Changing a nanobody against a Gemella helix-turn-helix protein

The target is an HTH cro/C1-type domain-containing protein from Gemella, possibly a single domain of it.

Target sequence: MAPRNKHAKLQKRITDVCKANINFAILMGMSNVTLVKKLKDDGIWTTEEINKACKILQIPISEIPSYFF

Starting nanobody, numbered sequentially along the chain: QVQLQQSGGGLVQAGGSLRLSCAASGRTSSIYSVGWFRQAPGKEREFVGGIHLKLNIPTYADSVRGRFTISRDDAKATVYLQMNSLKPEDTAVYYCATLFGKPMVFEAEEYDIWGQGTQVTVSS

Predicted structure:
Amino acid sequence: MAPRNKHAKLQKRITDVCKANINFAILMGMSNVTLVKKLKDDGIWTTEEINKACKILQIPISEIPSYFF
Amino acid sequence: QVQLQQSGGGLVQAGGSLRLSCAASGRTSSIYSVGWFRQAPGKEREFVGGIHLKLNIPTYADSVRGRFTISRDDAKATVYLQMNSLKPEDTAVYYCATLFGKPMVFEAEEYDIWGQGTQVTVSS
Repeated sequence: MAPRNKHAKLQKRITDVCKANINFAILMGMSNVTLVKKLKDDGIWTTEEINKACKILQIPISEIPSYFF
Repeated sequence: QVQLQQSGGGLVQAGGSLRLSCAASGRTSSIYSVGWFRQAPGKEREFVGGIHLKLNIPTYADSVRGRFTISRDDAKATVYLQMNSLKPEDTAVYYCATLFGKPMVFEAEEYDIWGQGTQVTVSS
């Protein structure tokens, strides 16, 4: 099993809400390859992407740092 | 071309329940997502909830999460909004709307086709 990354909490939320990364990627309007890159420790998220992800995953604004940083 | 026919609204006492229907007709195979919006007098239309039909993944506004549920009957090309534990604040005209070939969006301006609207009134 690979070492835990900075996006482990986000990955768990994606699985809980969307069941699979590919489903979340479809909802975000991005490829699965792009999503995988963003989920790495040095992945980069724009503010627009974070806002959309939070609506899909039902993440409160106050919790954004714990999921994305 | 797609048309949306809404039904199911009305007057209900606070704490009660209603189920709204949004029946699609026409070229319904092009519908990717259905969104529910509501508009109280003097306010802007606000997102209530939506569902991506292929993935069957619903999303809800914080104000209704846990109280409202989206479901569907594909044989009837119909999406439902089950509204439980209704509050006077839920009083509004409710609209369903569709997206064609797009990821889920939360802004009313992005939706292509709209139902006619259904009044929901919740008395205290």

All structures and outcomes here are computed by a structural model and have not been checked by experiment.

1. What happens when the nanobody's leucine 55 is changed to isoleucine? Leu55, in CDR2, rests against the target's Asn23, Ile26 and Leu27. Prediction: The change is tolerated, with no clear gain, so the starting design remains the parent, the best design so far and the basis of the next mutant. Ile55 keeps Asn23 and Leu27 but lets go of Ile26, while the nanobody's nearby Ile57 trades Leu27 for Asn23. A differently branched side chain of the same size seems to rearrange the packing without improving it.

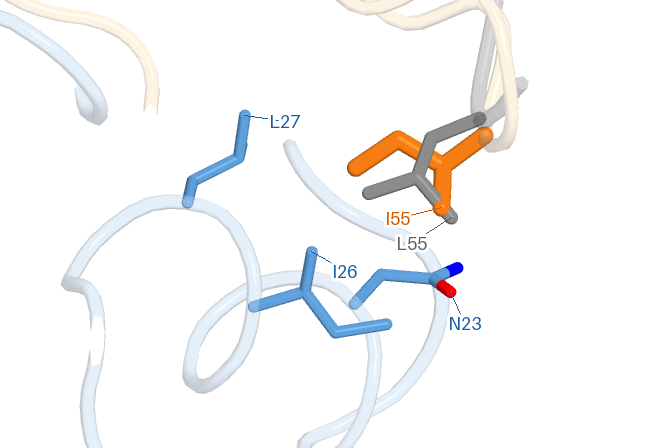
Leucine 55 to isoleucine beside Asn23, Ile26 and Leu27, with the old side chain in gray, the new one in orange and the target's residues in blue. Here and below, any dashes link polar atoms that lie close in one sampled model; the text goes by what most predictions agree on, which may be fewer bonds.

2. How does the nanobody fare with isoleucine 57 changed to methionine? This CDR2 residue lies against the target's Cys18 and Leu27. Prediction: The mutant comes out behind and is set aside. The model cannot place it reliably, so its contacts are unknown. Methionine is also hydrophobic, but its flexible chain may be a poorer match for a patch that suits a firmer shape.

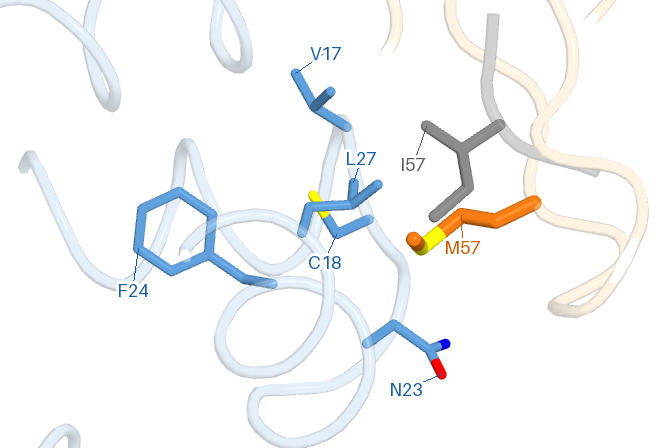
Isoleucine 57 to methionine, with the target's Val17, Cys18, Asn23, Phe24 and Leu27.

3. What if glutamate 107, in CDR3, is changed to tyrosine? The glutamate only grazes the target's Lys55. Prediction: By the model, this mutant is less likely to bind, and the parent keeps Glu107. No dependable binding position emerges. Even a loosely held carboxylate can attract a lysine, and replacing it with a bulky neutral ring probably forfeits that attraction.

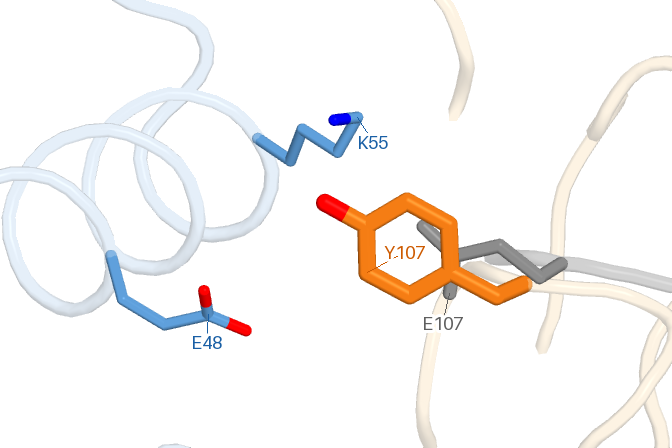
Glutamate 107 to tyrosine, shown with the target's Glu48 and Lys55.

4. What is the effect of changing threonine 59 to aspartate? Thr59, in CDR2, makes light contact with the target's Lys55 and Ile56. Prediction: The change is damaging and is not kept. The mutant's placement on the target is uncertain. Although a lysine is close, so is the hydrophobic Ile56, and a charge partly shielded from water there may cost more than it gains.

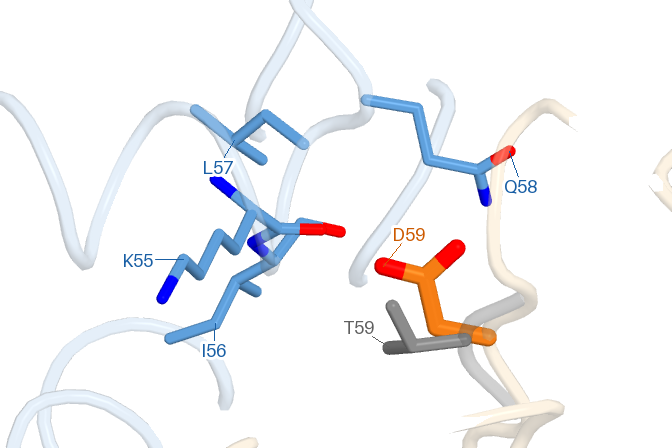
Threonine 59 to aspartate, overlaid on the parent's pose, with the target's Lys55, Ile56, Leu57 and Gln58.

5. What follows from changing isoleucine 57 to phenylalanine? The parent's Ile57 still sits against the target's Cys18 and Leu27. Prediction: This mutant comes out ahead and becomes the parent. Phe57 retains both contacts and also reaches the target's Val17 and Ile56. The broad, rigid ring appears to span a hydrophobic patch that isoleucine only partly covers. Since methionine falls behind here, shape probably matters as well as hydrophobicity.

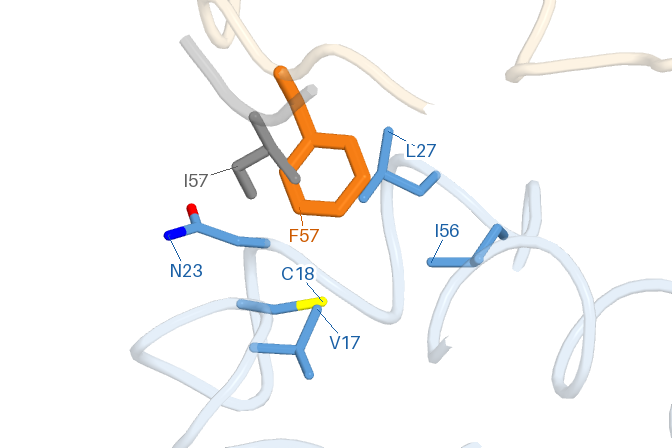
Isoleucine 57 to phenylalanine among the target's Val17, Cys18, Asn23, Leu27 and Ile56.

6. How does the design respond to changing phenylalanine 106 to tyrosine? Phe106, in CDR3, leans on the target's Lys55 and Ile56. Prediction: The mutant is much less likely to bind, by the model, and Phe106 stays. The model finds no trustworthy arrangement of the complex. Tyrosine adds only a hydroxyl, which suggests that the ring sits where an extra polar atom has too little room or no hydrogen-bond partner.

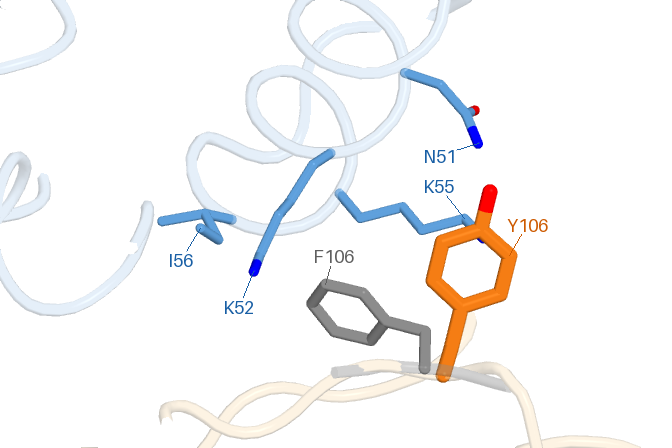
Phenylalanine 106 to tyrosine, overlaid on the parent's pose, with the target's Asn51, Lys52, Lys55 and Ile56.

7. And what about phenylalanine 106 to asparagine? This replaces the same ring, which lies against the target's Lys55 and Ile56, with a small amide. Prediction: The change is severely damaging and is discarded. Again the nanobody cannot be positioned with confidence. Asparagine offers little nonpolar surface for Ile56 or the hydrocarbon stem of Lys55. Together with tyrosine, it suggests that this site prefers a wholly nonpolar side chain.

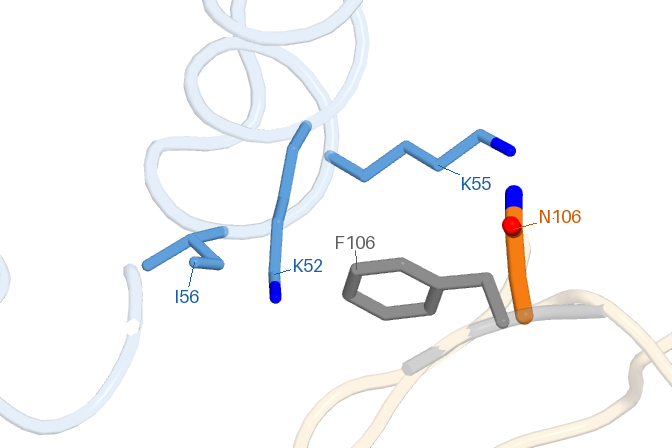
Phenylalanine 106 to asparagine, overlaid on the parent's pose, with the target's Lys52, Lys55 and Ile56.

8. What does changing proline 103 to leucine do? Pro103, in CDR3, nestles against Gly29 in a loop of the target. Prediction: The mutant falls behind the parent and is dropped. Its contacts are too uncertain to describe. Glycine has no side chain, so the nanobody probably comes close to the target's backbone here, leaving little space for leucine.

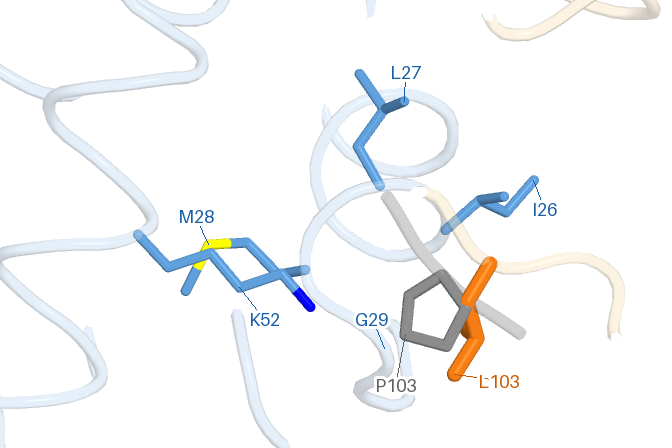
Proline 103 to leucine near the target's Ile26, Leu27, Met28, Gly29 and Lys52.

9. How does valine 105 to aspartate compare with the parent? Val105, in CDR3, just brushes the target's Lys52. Prediction: The two come out about level, and the parent keeps valine. Asp105 also only skims Lys52, without forming a salt bridge. The side chain is probably exposed to water, and an opposite charge nearby is not enough by itself to bring a gain.

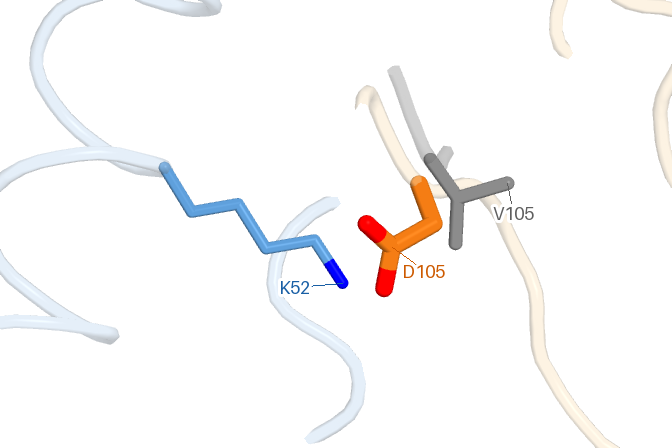
Valine 105 to aspartate, with the target's Lys52.

10. What happens when leucine 55 is changed to valine? The nanobody's Leu55 lies along the target's Asn23, Ile26 and Leu27. Prediction: The change is strongly advantageous, and this mutant, carrying Val55 and Phe57, is the new parent. Val55 touches the same target residues, so the contacts alone do not explain the gain. A shorter side chain may let CDR2 settle more comfortably against the helix. That would fit the lack of gain from the larger isoleucine, although it was tried before Phe57 was present.

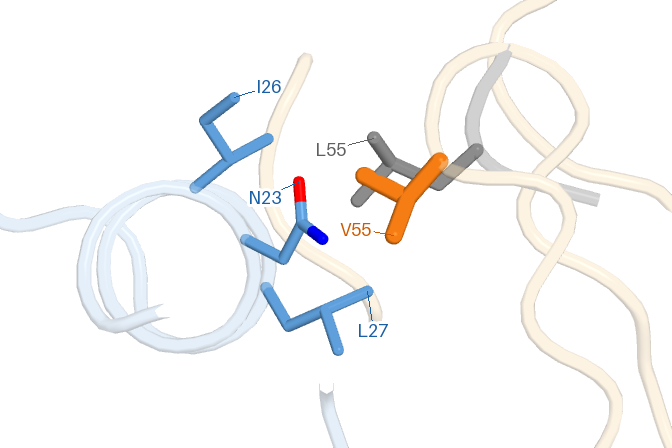
Leucine 55 to valine beside the target's Asn23, Ile26 and Leu27.

11. What if lysine 54 is changed to serine? This CDR2 lysine has no consistent contact with the target. Prediction: The mutant comes out far behind, so Lys54 is retained. The model no longer settles on a binding position, and no lost side-chain contact accounts for that. The lysine may help shape the loop that presents Val55 and Phe57, or its charge may act at a distance.

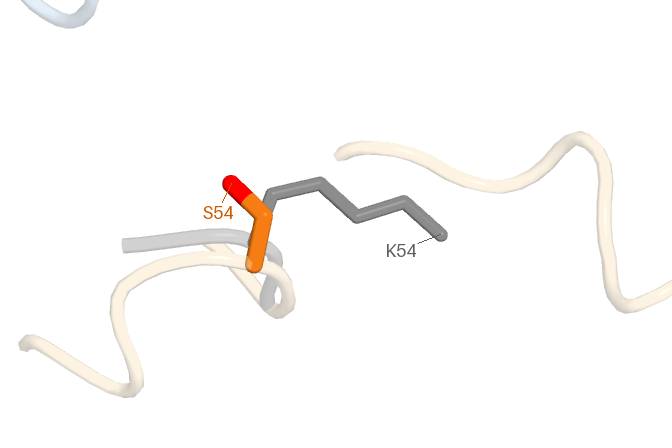
Lysine 54 to serine, overlaid on the parent's pose, with no target residue near enough to draw.

12. How does the nanobody do with proline 103 changed to alanine? The proline ring sits against the target's Gly29. Prediction: By the model, the mutant is more likely to bind, and it takes over as the parent. Ala103 lightly touches the target's Ile26, Leu27, Met28, Gly29 and Lys52. Further along CDR3, Phe106 now also rests on Lys52, and Glu107 forms a salt bridge with the target's Lys55. The gain probably comes from the loop seating better once proline's ring is gone, with alanine small enough to fit where leucine seemingly does not.

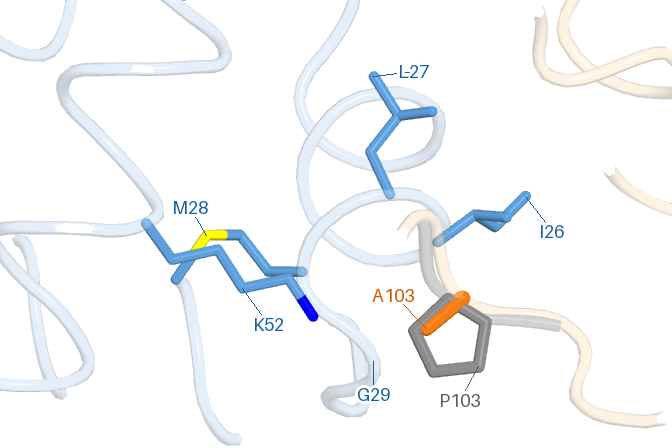
Proline 103 to alanine, with the target's Ile26, Leu27, Met28, Gly29 and Lys52.

13. What comes of changing lysine 102 to alanine? Lys102, in CDR3, has only a glancing contact with the target's Ile26. Prediction: The change is damaging, and the parent keeps its lysine. Ala102 makes the same faint contact, which leaves the loss unexplained. An effect on loop shape or overall charge is possible.

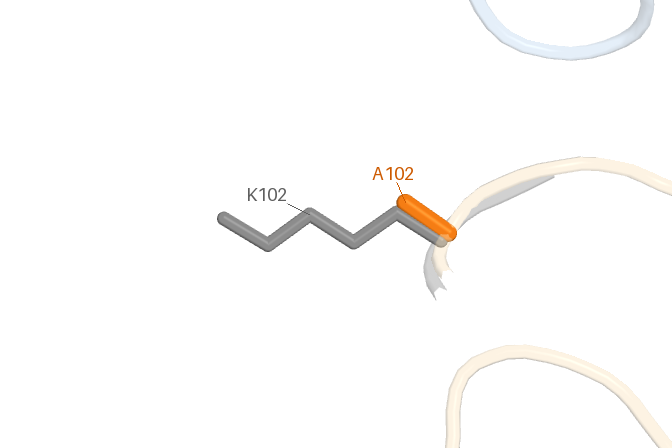
Lysine 102 to alanine, with no target residue close enough to be shown.

14. What is the effect of changing glutamate 107 to aspartate? In the current parent, Glu107 forms a salt bridge with the target's Lys55. Prediction: The change is tolerated but offers no advantage, so Glu107 stays. The shorter Asp107 loses the salt bridge and only grazes Lys55. Given the setback with tyrosine in an earlier parent, a negative charge near this lysine may matter more than the exact pairing.

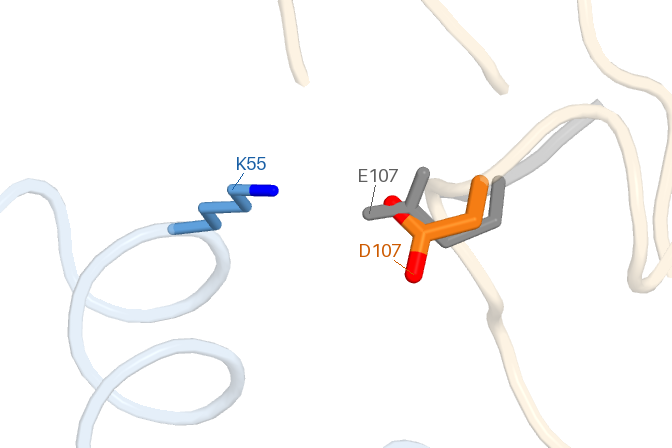
Glutamate 107 to aspartate, with the target's Lys55.

15. What happens with alanine 103 changed to glycine? Ala103 is in loose contact with the target's Ile26, Leu27, Met28, Gly29 and Lys52. Prediction: This mutant comes out behind and is not carried forward. Gly103 still brushes Ile26, Leu27 and Gly29 but loses Met28 and Lys52. Removing the methyl group probably leaves a small gap and makes the loop floppier. Alanine appears to lie between too little side chain and too much.

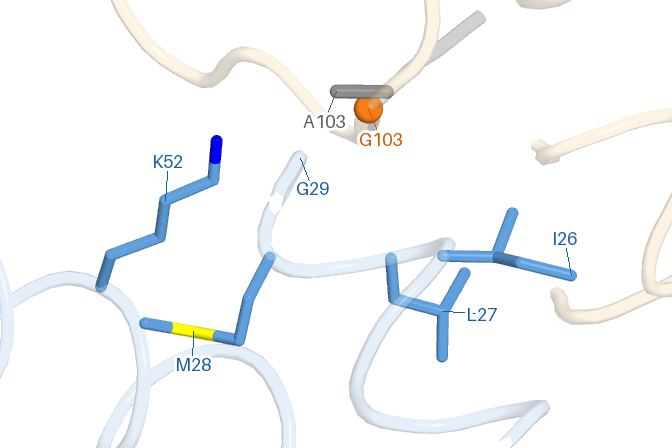
Alanine 103 to glycine near the target's Ile26, Leu27, Met28, Gly29 and Lys52.

16. How does the design fare with valine 34 changed to methionine? Val34, in CDR1, makes no lasting contact with the target. Prediction: The change is roughly neutral, and the parent is unchanged. Met34 does not engage the target either. This position usually points into a nanobody's core, which seems able to accept either hydrophobic residue.

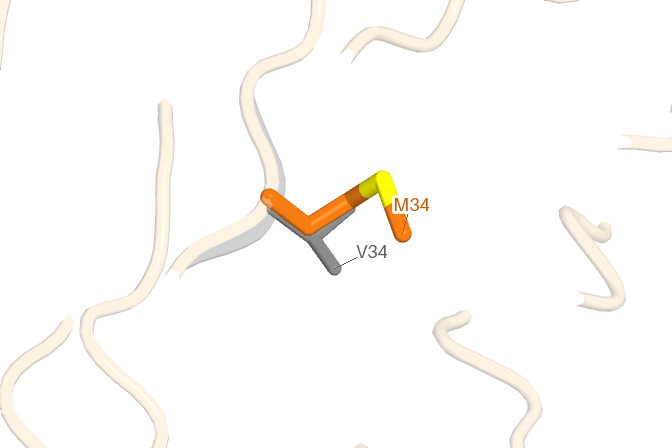
Valine 34 to methionine, with no target residue within drawing range.

The best design overall is mutant 12, which combines leucine 55 to valine, isoleucine 57 to phenylalanine and proline 103 to alanine. It comes out far ahead of the starting nanobody in the prediction, and its interface is modelled with confidence.

Final sequence: QVQLQQSGGGLVQAGGSLRLSCAASGRTSSIYSVGWFRQAPGKEREFVGGIHLKVNFPTYADSVRGRFTISRDDAKATVYLQMNSLKPEDTAVYYCATLFGKAMVFEAEEYDIWGQGTQVTVSS

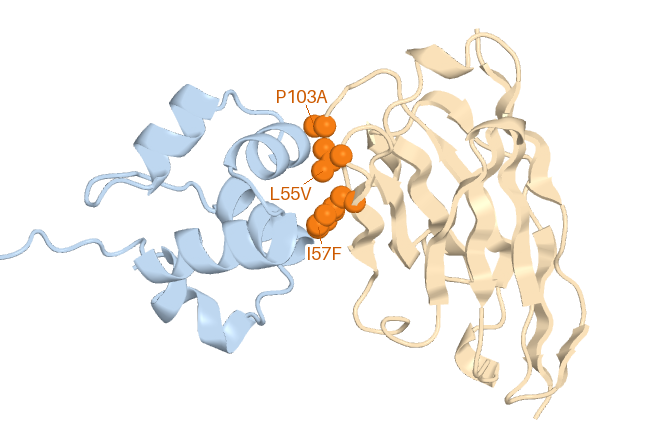
The whole final complex, with the target in pale blue, the nanobody in pale orange and the side chains that differ from the start as orange spheres.

Against this target, the predictions favor closely fitted nonpolar side chains on a mostly helical surface around its Leu27 and Ile56. In CDR2, that means a compact valine at 55 against the target's Asn23, Ile26 and Leu27, and a phenylalanine at 57 spanning Val17, Cys18, Leu27 and Ile56. In CDR3, they favor alanine at 103, phenylalanine at 106 against the target's Lys52, Lys55 and Ile56, and an acidic residue at 107 near Lys55.

Other nanobody residues support the modelled interface but were never varied. His52 rests on the target's Leu27, and the framework residue Arg65 hydrogen-bonds to Gln58. Met104 lies against Leu27, shares a backbone-to-backbone hydrogen bond with it, and makes a further backbone hydrogen bond to Lys52.

The predictions argue most strongly against polar groups at the nanobody's position 106 and against serine in place of Lys54. They also disfavor methionine at 57, aspartate at 59, alanine at 102, leucine or glycine at 103, and tyrosine at 107. The model favors keeping both Lys54 and Lys102, even though they make little or no contact with the target.